Biochemist: A tryptophan sits in a loop beside the strands of our target, a DUF302 domain-containing protein from Aliivibrio.

The target sequence is MSQTNLNESTRDIQLIISSIAGMTLDAPPSLIITFNIYSNTSGISVVVWEDTVGGKTLLHKSVYLNWKNALEDAVELESKLAELIIEARDDAEVAA

The starting 85-residue minibinder is SSLFFKKGGTMEEYVEEAVKRFEEMLEEKGLDIEDLTEEQIINIRAMTKNKILDYVTAGVIDLTEEQFDELVEKIVEEIIKKYLN

Computed backbone of the complex, before any changes:
């Protein structure tokens, strides 16, 4: 794998991390989201609960950033989180 | 791919869930582990600790330090039993 491809993947992953953090901070009130970063595994994780911490777990997914498919896995995590947020916002609009 | 610990579960339920999710992760990634190396065991232990920490730091599960260590080691031991001949 070329040096340029590795640097591009790292930059892309950092942009995805920023996106996940933004979604975590701006999530609708029906979703409780934690975003965890661990140096010992070079890993990130997202946990999503419905309504309250310890409620129904809607997502618990980890990505290890030093693994072969880290970028694809990070994109999938971002997509899953975005999907949950969109569904929660849609549910709130119907109730209104 | 996901670790779903419920509040109020037993140690055995947490171990069973974690091992099941580890096996699902291997299948999803297409990984075939025939004989675990010491380095792989160290990495699995670290990943297991972090996944449990996600629930402990959020307050979903309440473990003493001894219970946390016990849970981690039981999960790792079960994985070793399944994947080390």
């Amino acid at each position: 794998m070329s040096q340029t491809n590795l640097n591009e993947s790292t930059r892309d992953i950092q942009l995805i991390i920023s996106s996940i953090a933004g979604m975590t901070l701006d999530a609708p009130p029906s979703l409780i989201i934690t975003f965890n970063i661990y140096s010992n595994t070079s890993g990130i994780s997202v946990v999503v609960w419905e309504d309250t911490v310890g409620g129904k777990t809607l997502l618990h997914k980890s990505v290890y950033l030093n693994w072969k498919n880290a970028l694809e896995d990070a994109v999938e995590l971002e997509s899953k989180l975005a999907e949950l947020i969109i569904e929660a916002r849609d549910d709130a609009e119907v109730a209104a | 791919s996901s670790l779903f610990f419920k509040k109020g579960g037993t140690m055995e339920e947490y171990v069973e869930e974690a091992v099941k999710r580890f096996e699902e992760m291997l299948e999803e990634k297409g990984l075939d582990i025939e004989d675990l190396t010491e380095e792989q065991i160290i990495n699995i232990r670290a990943m297991t600790k972090n996944k449990i920490l996600d629930y402990v730091t959020a307050g979903v599960i309440d473990l003493t330090e001894e219970q946390f260590d016990e849970l981690v080691e039981k999960i790792v031991e079960e994985i070793i039993k399944k994947y080390l001949n």

Structural biologist: That is the target's W67. Every structure and binding outcome we discuss is predicted rather than measured.

Biochemist: Would the binder changes R21->E and K51->N be worth keeping?

Structural biologist: Yes, predicted binding improves, making this the parent. Position 21, in helix 1, has no steady contact either way. In helix 2, N51 keeps the hydrogen bond to target S62 but loses lysine's packing against H60, while binder L3 gains a backbone bond to that histidine. Neither change earns the credit alone.

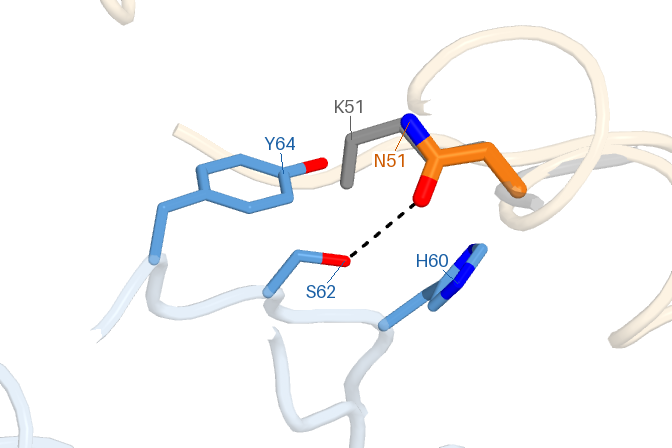
K51->N near target H60, S62 and Y64, with the old side chain gray, the new orange and target residues blue. Dashes in these pictures mark polar contacts in a single prediction; only those that persist from model to model count as bonds in the text.

Biochemist: Does D54->K hold the target more tightly?

Structural biologist: Seemingly not; its modelled grip loosens greatly. D54, in helix 2, hydrogen-bonds to target N36, Y38, S45 and H60. Lysine cannot accept those bonds, which may explain why no reliable pose emerges.

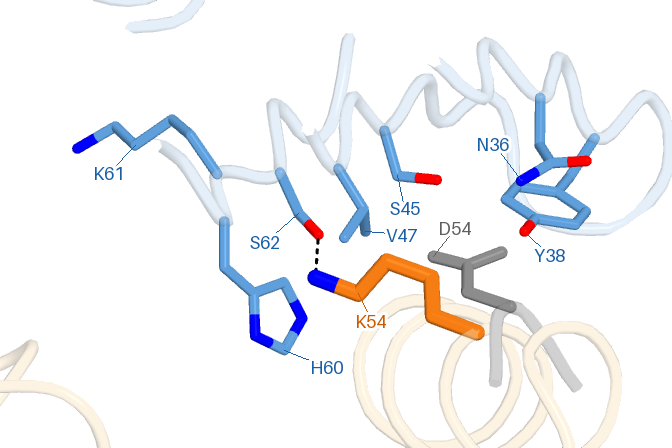
D54->K among target N36, Y38, S45 and H60.

Biochemist: Is A58->R a better binder than the parent?

Structural biologist: No, it is predicted to be poorer. Both residues rest against target W49 from helix 2, but binder Y55 and V60 lose some packing. Arginine's bulk may displace them.

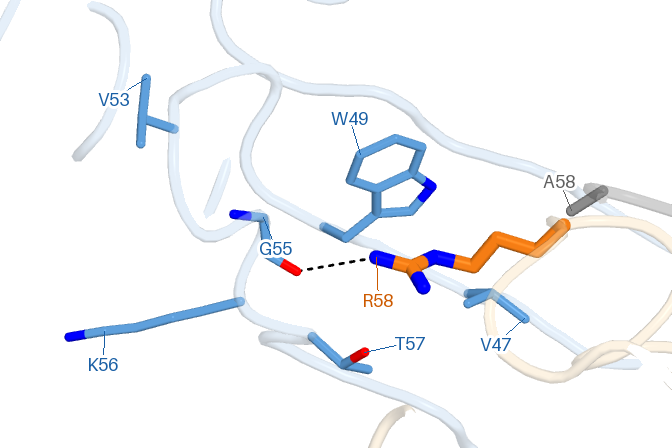
A58->R near target V47, W49 and V53.

Biochemist: Any binding benefit from E28->R with N51->D?

Structural biologist: None, a predicted liability. In helix 1, E28's salt bridge to target K61 gives way to neighbouring positive charges. D51 hydrogen-bonds to target Y64 as well as S62. Repulsion is a plausible cause, though this round doesn't isolate it.

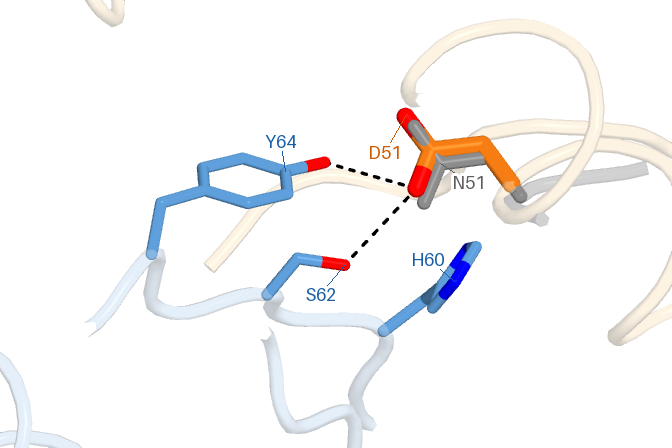
N51->D near target H60, S62 and Y64.

Biochemist: Which way does N50->T shift affinity?

Structural biologist: Neither; predicted affinity is about unchanged, so the parent stays. This helix 2 position still leans on target Y38, though its hydrogen bonds to Y38, N40 and T41 disappear.

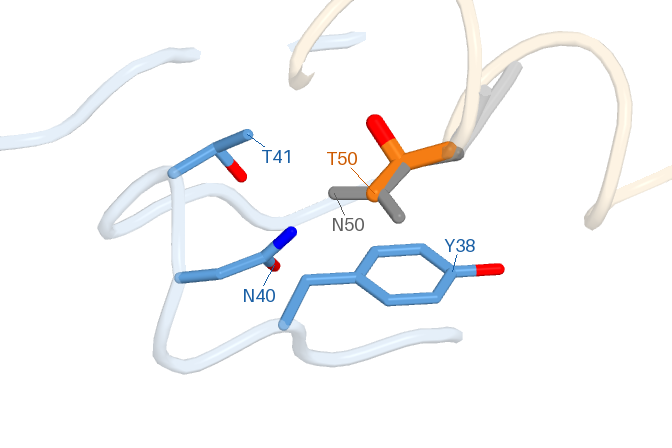
N50->T near target Y38, N40 and T41.

Biochemist: Would S1->M with I52->F be worth adopting?

Structural biologist: No, computed binding declines. The binder's first residue only grazes target H60 and K61 either way, and position 52 in helix 2 has no steady partner. Binder L3 and D54 lose packing, but the contacts don't reveal which change is responsible.

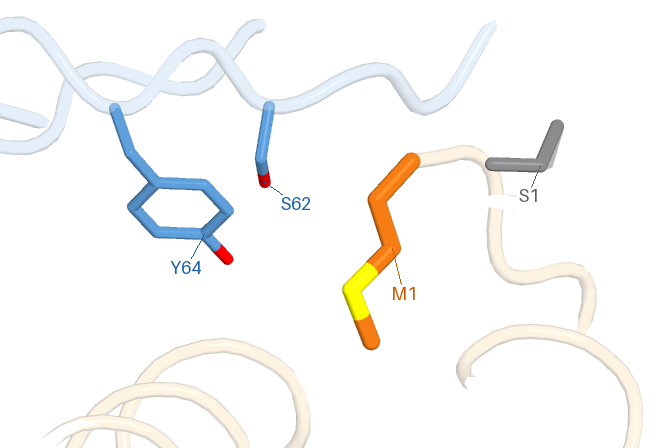
S1->M near target S62 and Y64, with the old binder overlaid on the new pose.

Biochemist: Does N50->S tighten the hold?

Structural biologist: Seemingly not; the predicted grip loosens. Like threonine, serine retains packing against target Y38 and forfeits the hydrogen bonds. Threonine's extra methyl may compensate where serine cannot, but their contacts look alike.

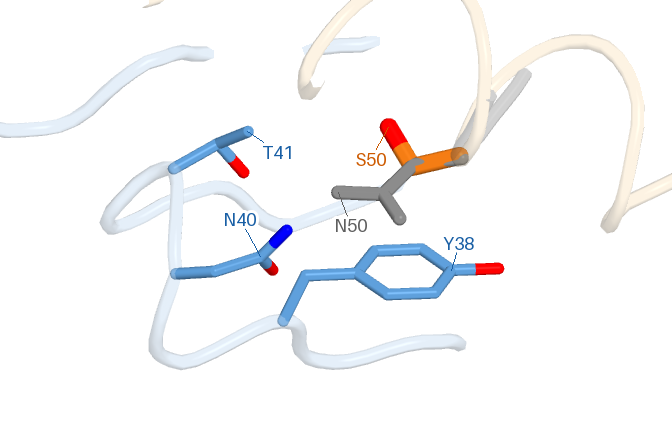
N50->S near target Y38, N40 and T41.

Biochemist: Does L31->I with A46->G beat the parent?

Structural biologist: No, they are predicted to be on par. The loop's I31 keeps leucine's contact with target W67 and adds K68. Position 46, in helix 2, still only brushes target N40 and T41.

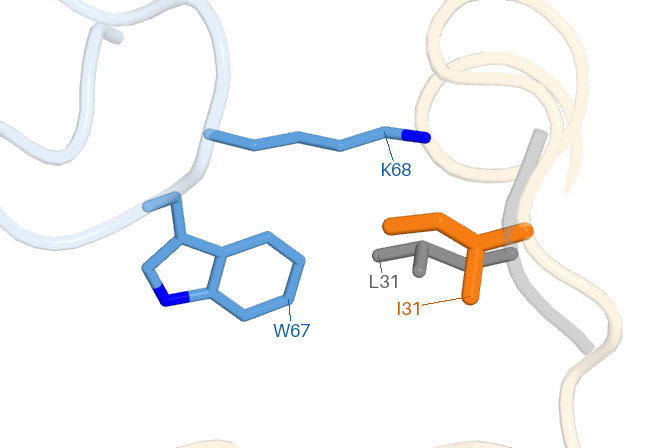
L31->I beside target W67 and K68.

Biochemist: Any benefit from L3->F?

Structural biologist: No predicted benefit, no harm. This loop residue still packs against target H60 and keeps one kind of backbone bond to it, although the bond joining their two backbones goes.

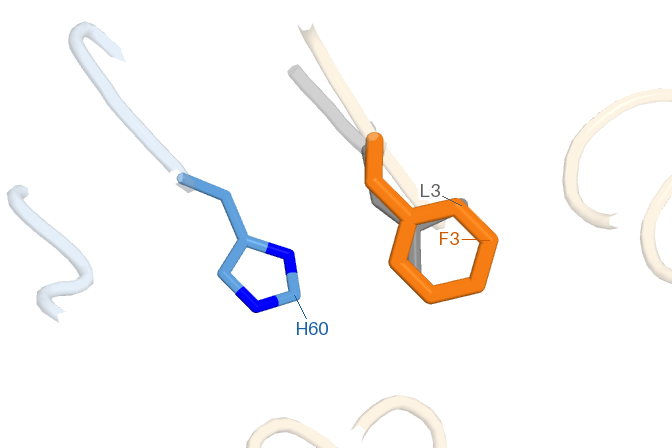
L3->F beside target H60.

Biochemist: Where does I33->V move affinity?

Structural biologist: It is expected to stay level. Neither loop residue steadily touches the target, and losses elsewhere, including binder M25 against target Y64, seem tolerated.

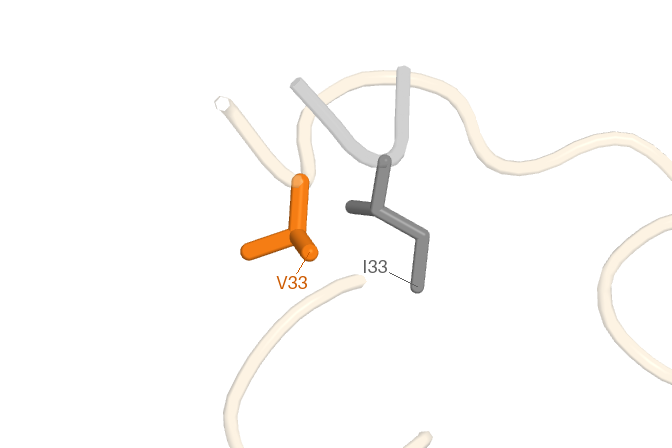
I33->V, with no target residue close enough to draw.

Biochemist: Would L3->F be worth keeping alongside E28->Q?

Structural biologist: Not especially; modelled binding barely changes. F3 lets go of target H60, and neutral Q28 loses the salt bridge to target K61. That bridge therefore looks dispensable.

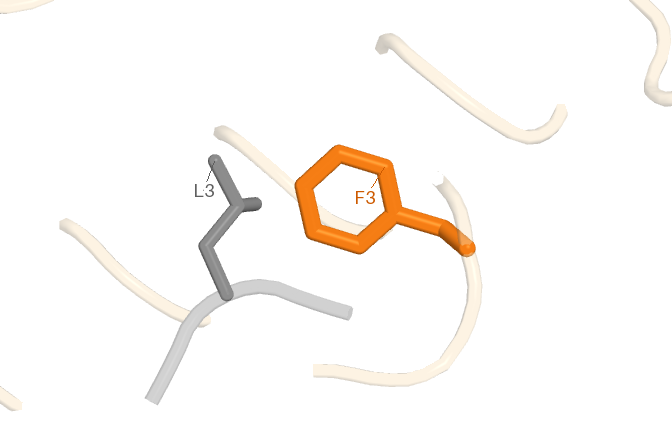
L3->F, with the old binder overlaid on the new pose and no target residue nearby.

Biochemist: Does L3->D with N51->K grip more tightly?

Structural biologist: Seemingly not; the computed grip weakens. D3 loses leucine's packing and backbone bonds with target H60, while K51 still bonds to target S62. Either a charged loop residue or the longer lysine could be at fault.

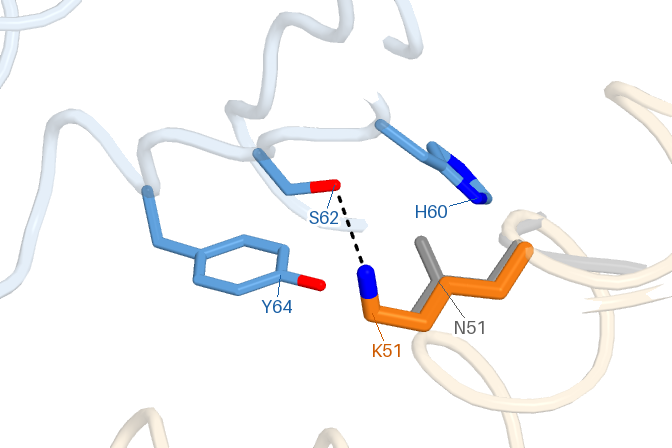
N51->K near target H60, S62 and Y64.

Biochemist: Is K29->I better than the parent?

Structural biologist: No, it is a poorer binder in the prediction. From helix 1, isoleucine still meets target W67, but loses lysine's salt bridge to D73 and hydrogen bonds with K68. Hydrophobic contact alone seems insufficient here.

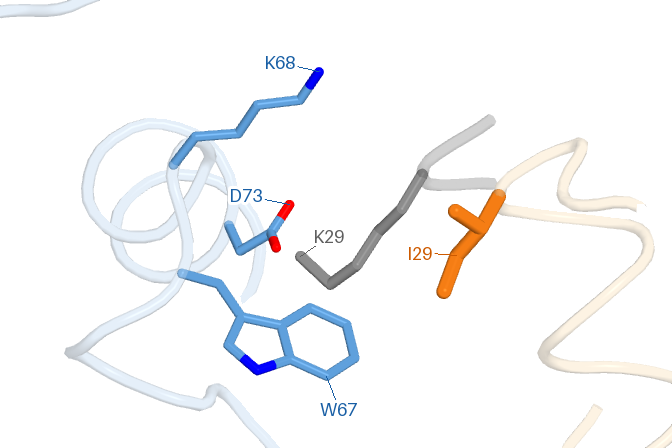
K29->I near target W67, K68 and D73.

Biochemist: Any gain from N43->D?

Structural biologist: Neither gain nor harm is predicted. This helix 2 position stays peripheral, skimming target N40 before and N66 after.

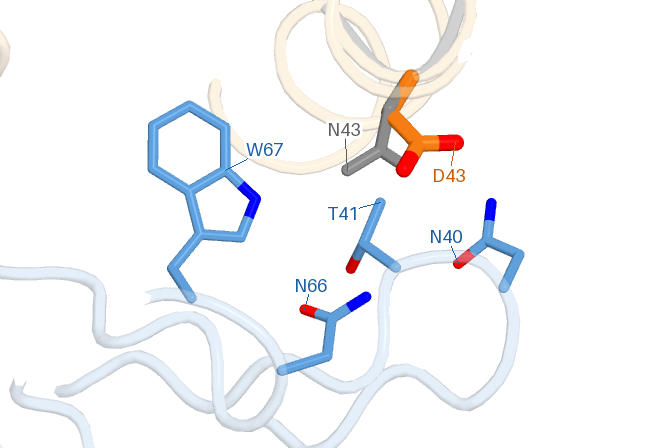
N43->D near target N40 and N66.

Biochemist: Predict how L53->S shifts affinity.

Structural biologist: Upward; expected affinity rises, and this becomes the parent. Either residue, in helix 2, hardly reaches target Y38. However, binder A58 gains contacts with target V47 and W49, and binder N51 with target H60, while the binder's opening loop loses hydrogen bonds to H60. The smaller side chain may let the helix settle differently.

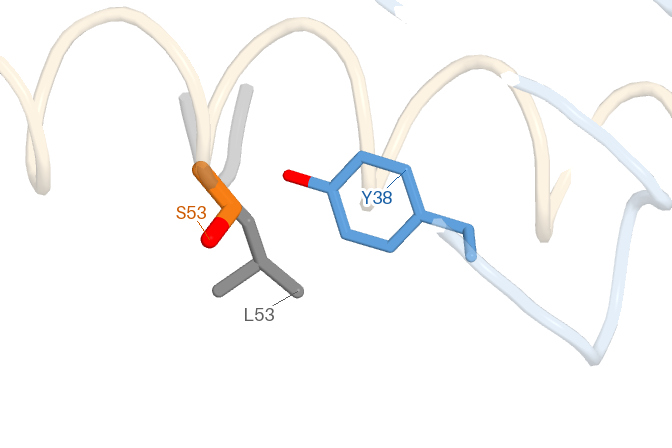
L53->S beside target Y38.

Biochemist: Would F5->L, A46->G and N51->S together be worth keeping?

Structural biologist: Yes, predicted binding improves, giving a new parent. In the opening loop, L5 forms a backbone hydrogen bond to target T57, which F5 only grazed, and binder F4 gains packing along target L58, L59 and H60. G46 stays marginal, and S51 gives up packing on target H60 and the bond to S62. The loop may supply the gain, but no change is isolated.

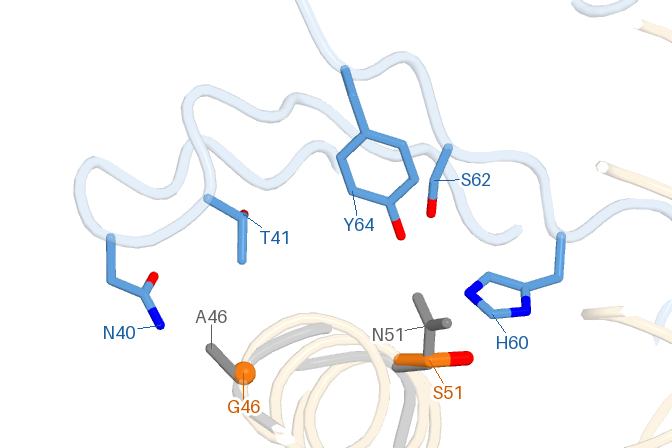
N51->S and A46->G near target N40, T41, H60 and S62.

Biochemist: Does E66->K hold on more tightly?

Structural biologist: Seemingly yes, by the prediction, so it becomes the parent. Neither residue, in helix 3, steadily touches the target, so contacts don't explain this.

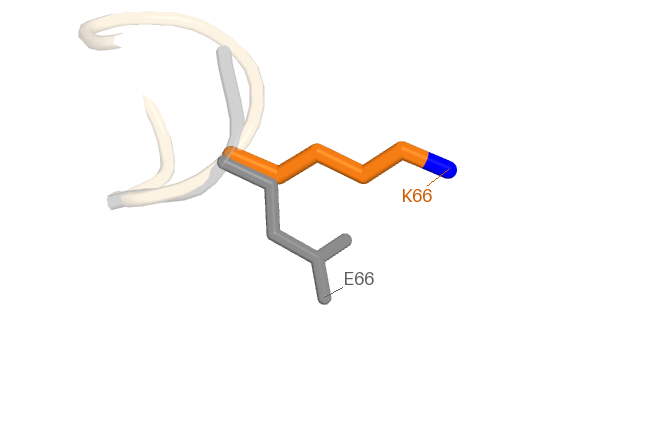
E66->K, with no target residue close enough to draw.

Biochemist: Is Q40->E a better binder than that parent?

Structural biologist: No, it is predicted to be far poorer. Q40, in helix 2, lies against target W67, and glutamate loses that contact. The opening loop also rearranges, with binder F4 and L5 losing contacts. A negative charge may be unwelcome beside the tryptophan ring.

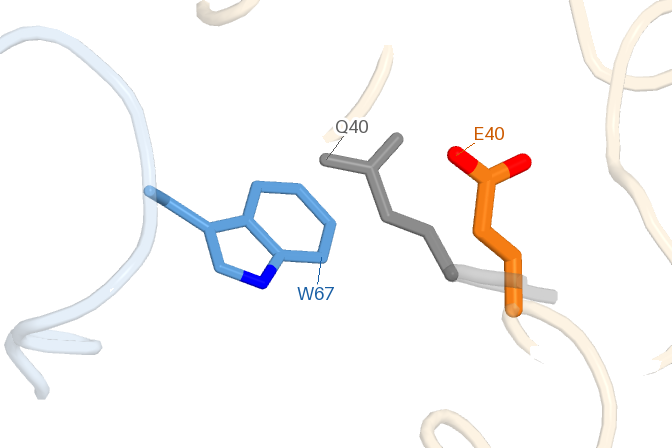
Q40->E beside target W67.

Biochemist: Any benefit from M47->W, D54->S and Y55->H?

Structural biologist: None; they are a large predicted liability, with no dependable pose. In the parent's helix 2, M47 nestles against target T41, Y64 and W67, D54 makes its polar network, and Y55 meets target T57 and H60. Losing D54 is a suspect, given the lysine round, but any of them could contribute.

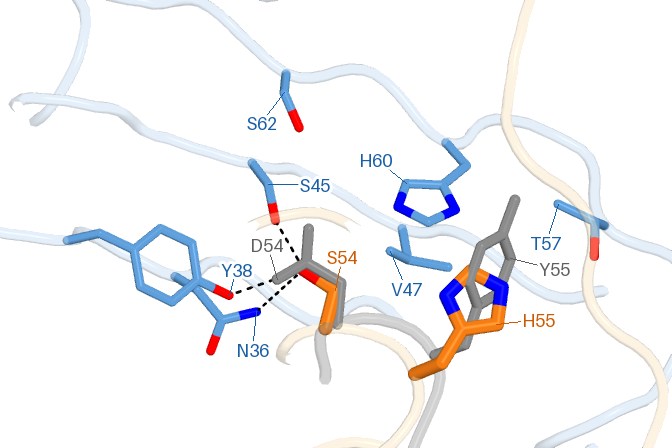
D54->S and Y55->H near target N36, Y38, S45, T57 and H60.

Biochemist: Which design comes out best overall?

Structural biologist: The one carrying F5->L, R21->E, A46->G, K51->S, L53->S and E66->K. It is predicted to bind far better than the start, with a confidently modelled interface.

Its sequence is SSLFLKKGGTMEEYVEEAVKEFEEMLEEKGLDIEDLTEEQIINIRGMTKNSISDYVTAGVIDLTEKQFDELVEKIVEEIIKKYLN

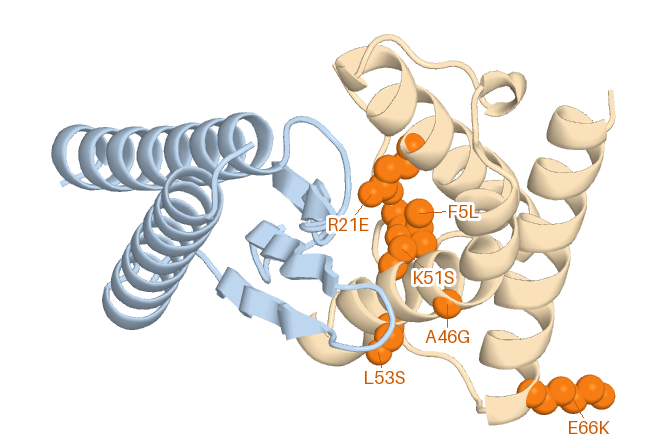
The final complex, with the target pale blue, the binder pale orange and side chains that differ from the start as orange spheres.

Biochemist: So what does this target want from a binder?

Structural biologist: The predictions favor an aspartate at binder position 54, accepting hydrogen bonds from target N36, Y38, S45 and H60. That histidine also takes packing from binder F4, Y55 and, in the final design, E21. At binder position 50, asparagine or threonine serves against target Y38, while serine fares worse.

Around target W67, they favor side chains offering nonpolar surface: binder M25, L26, M47 and neutral Q40, plus K29, whose charged tip reaches target D73. Along the strands, they favor a binder loop lying against target T57 through H60, and a small A58 beside target V47 and W49. Serine also does better than leucine at binder position 53.

The changes to avoid are replacing D54, putting a negative charge at 40, placing arginine at 58 and swapping K29 for a purely hydrophobic residue. A positive charge facing target K61 also looks unfavorable, though that evidence comes from a paired change.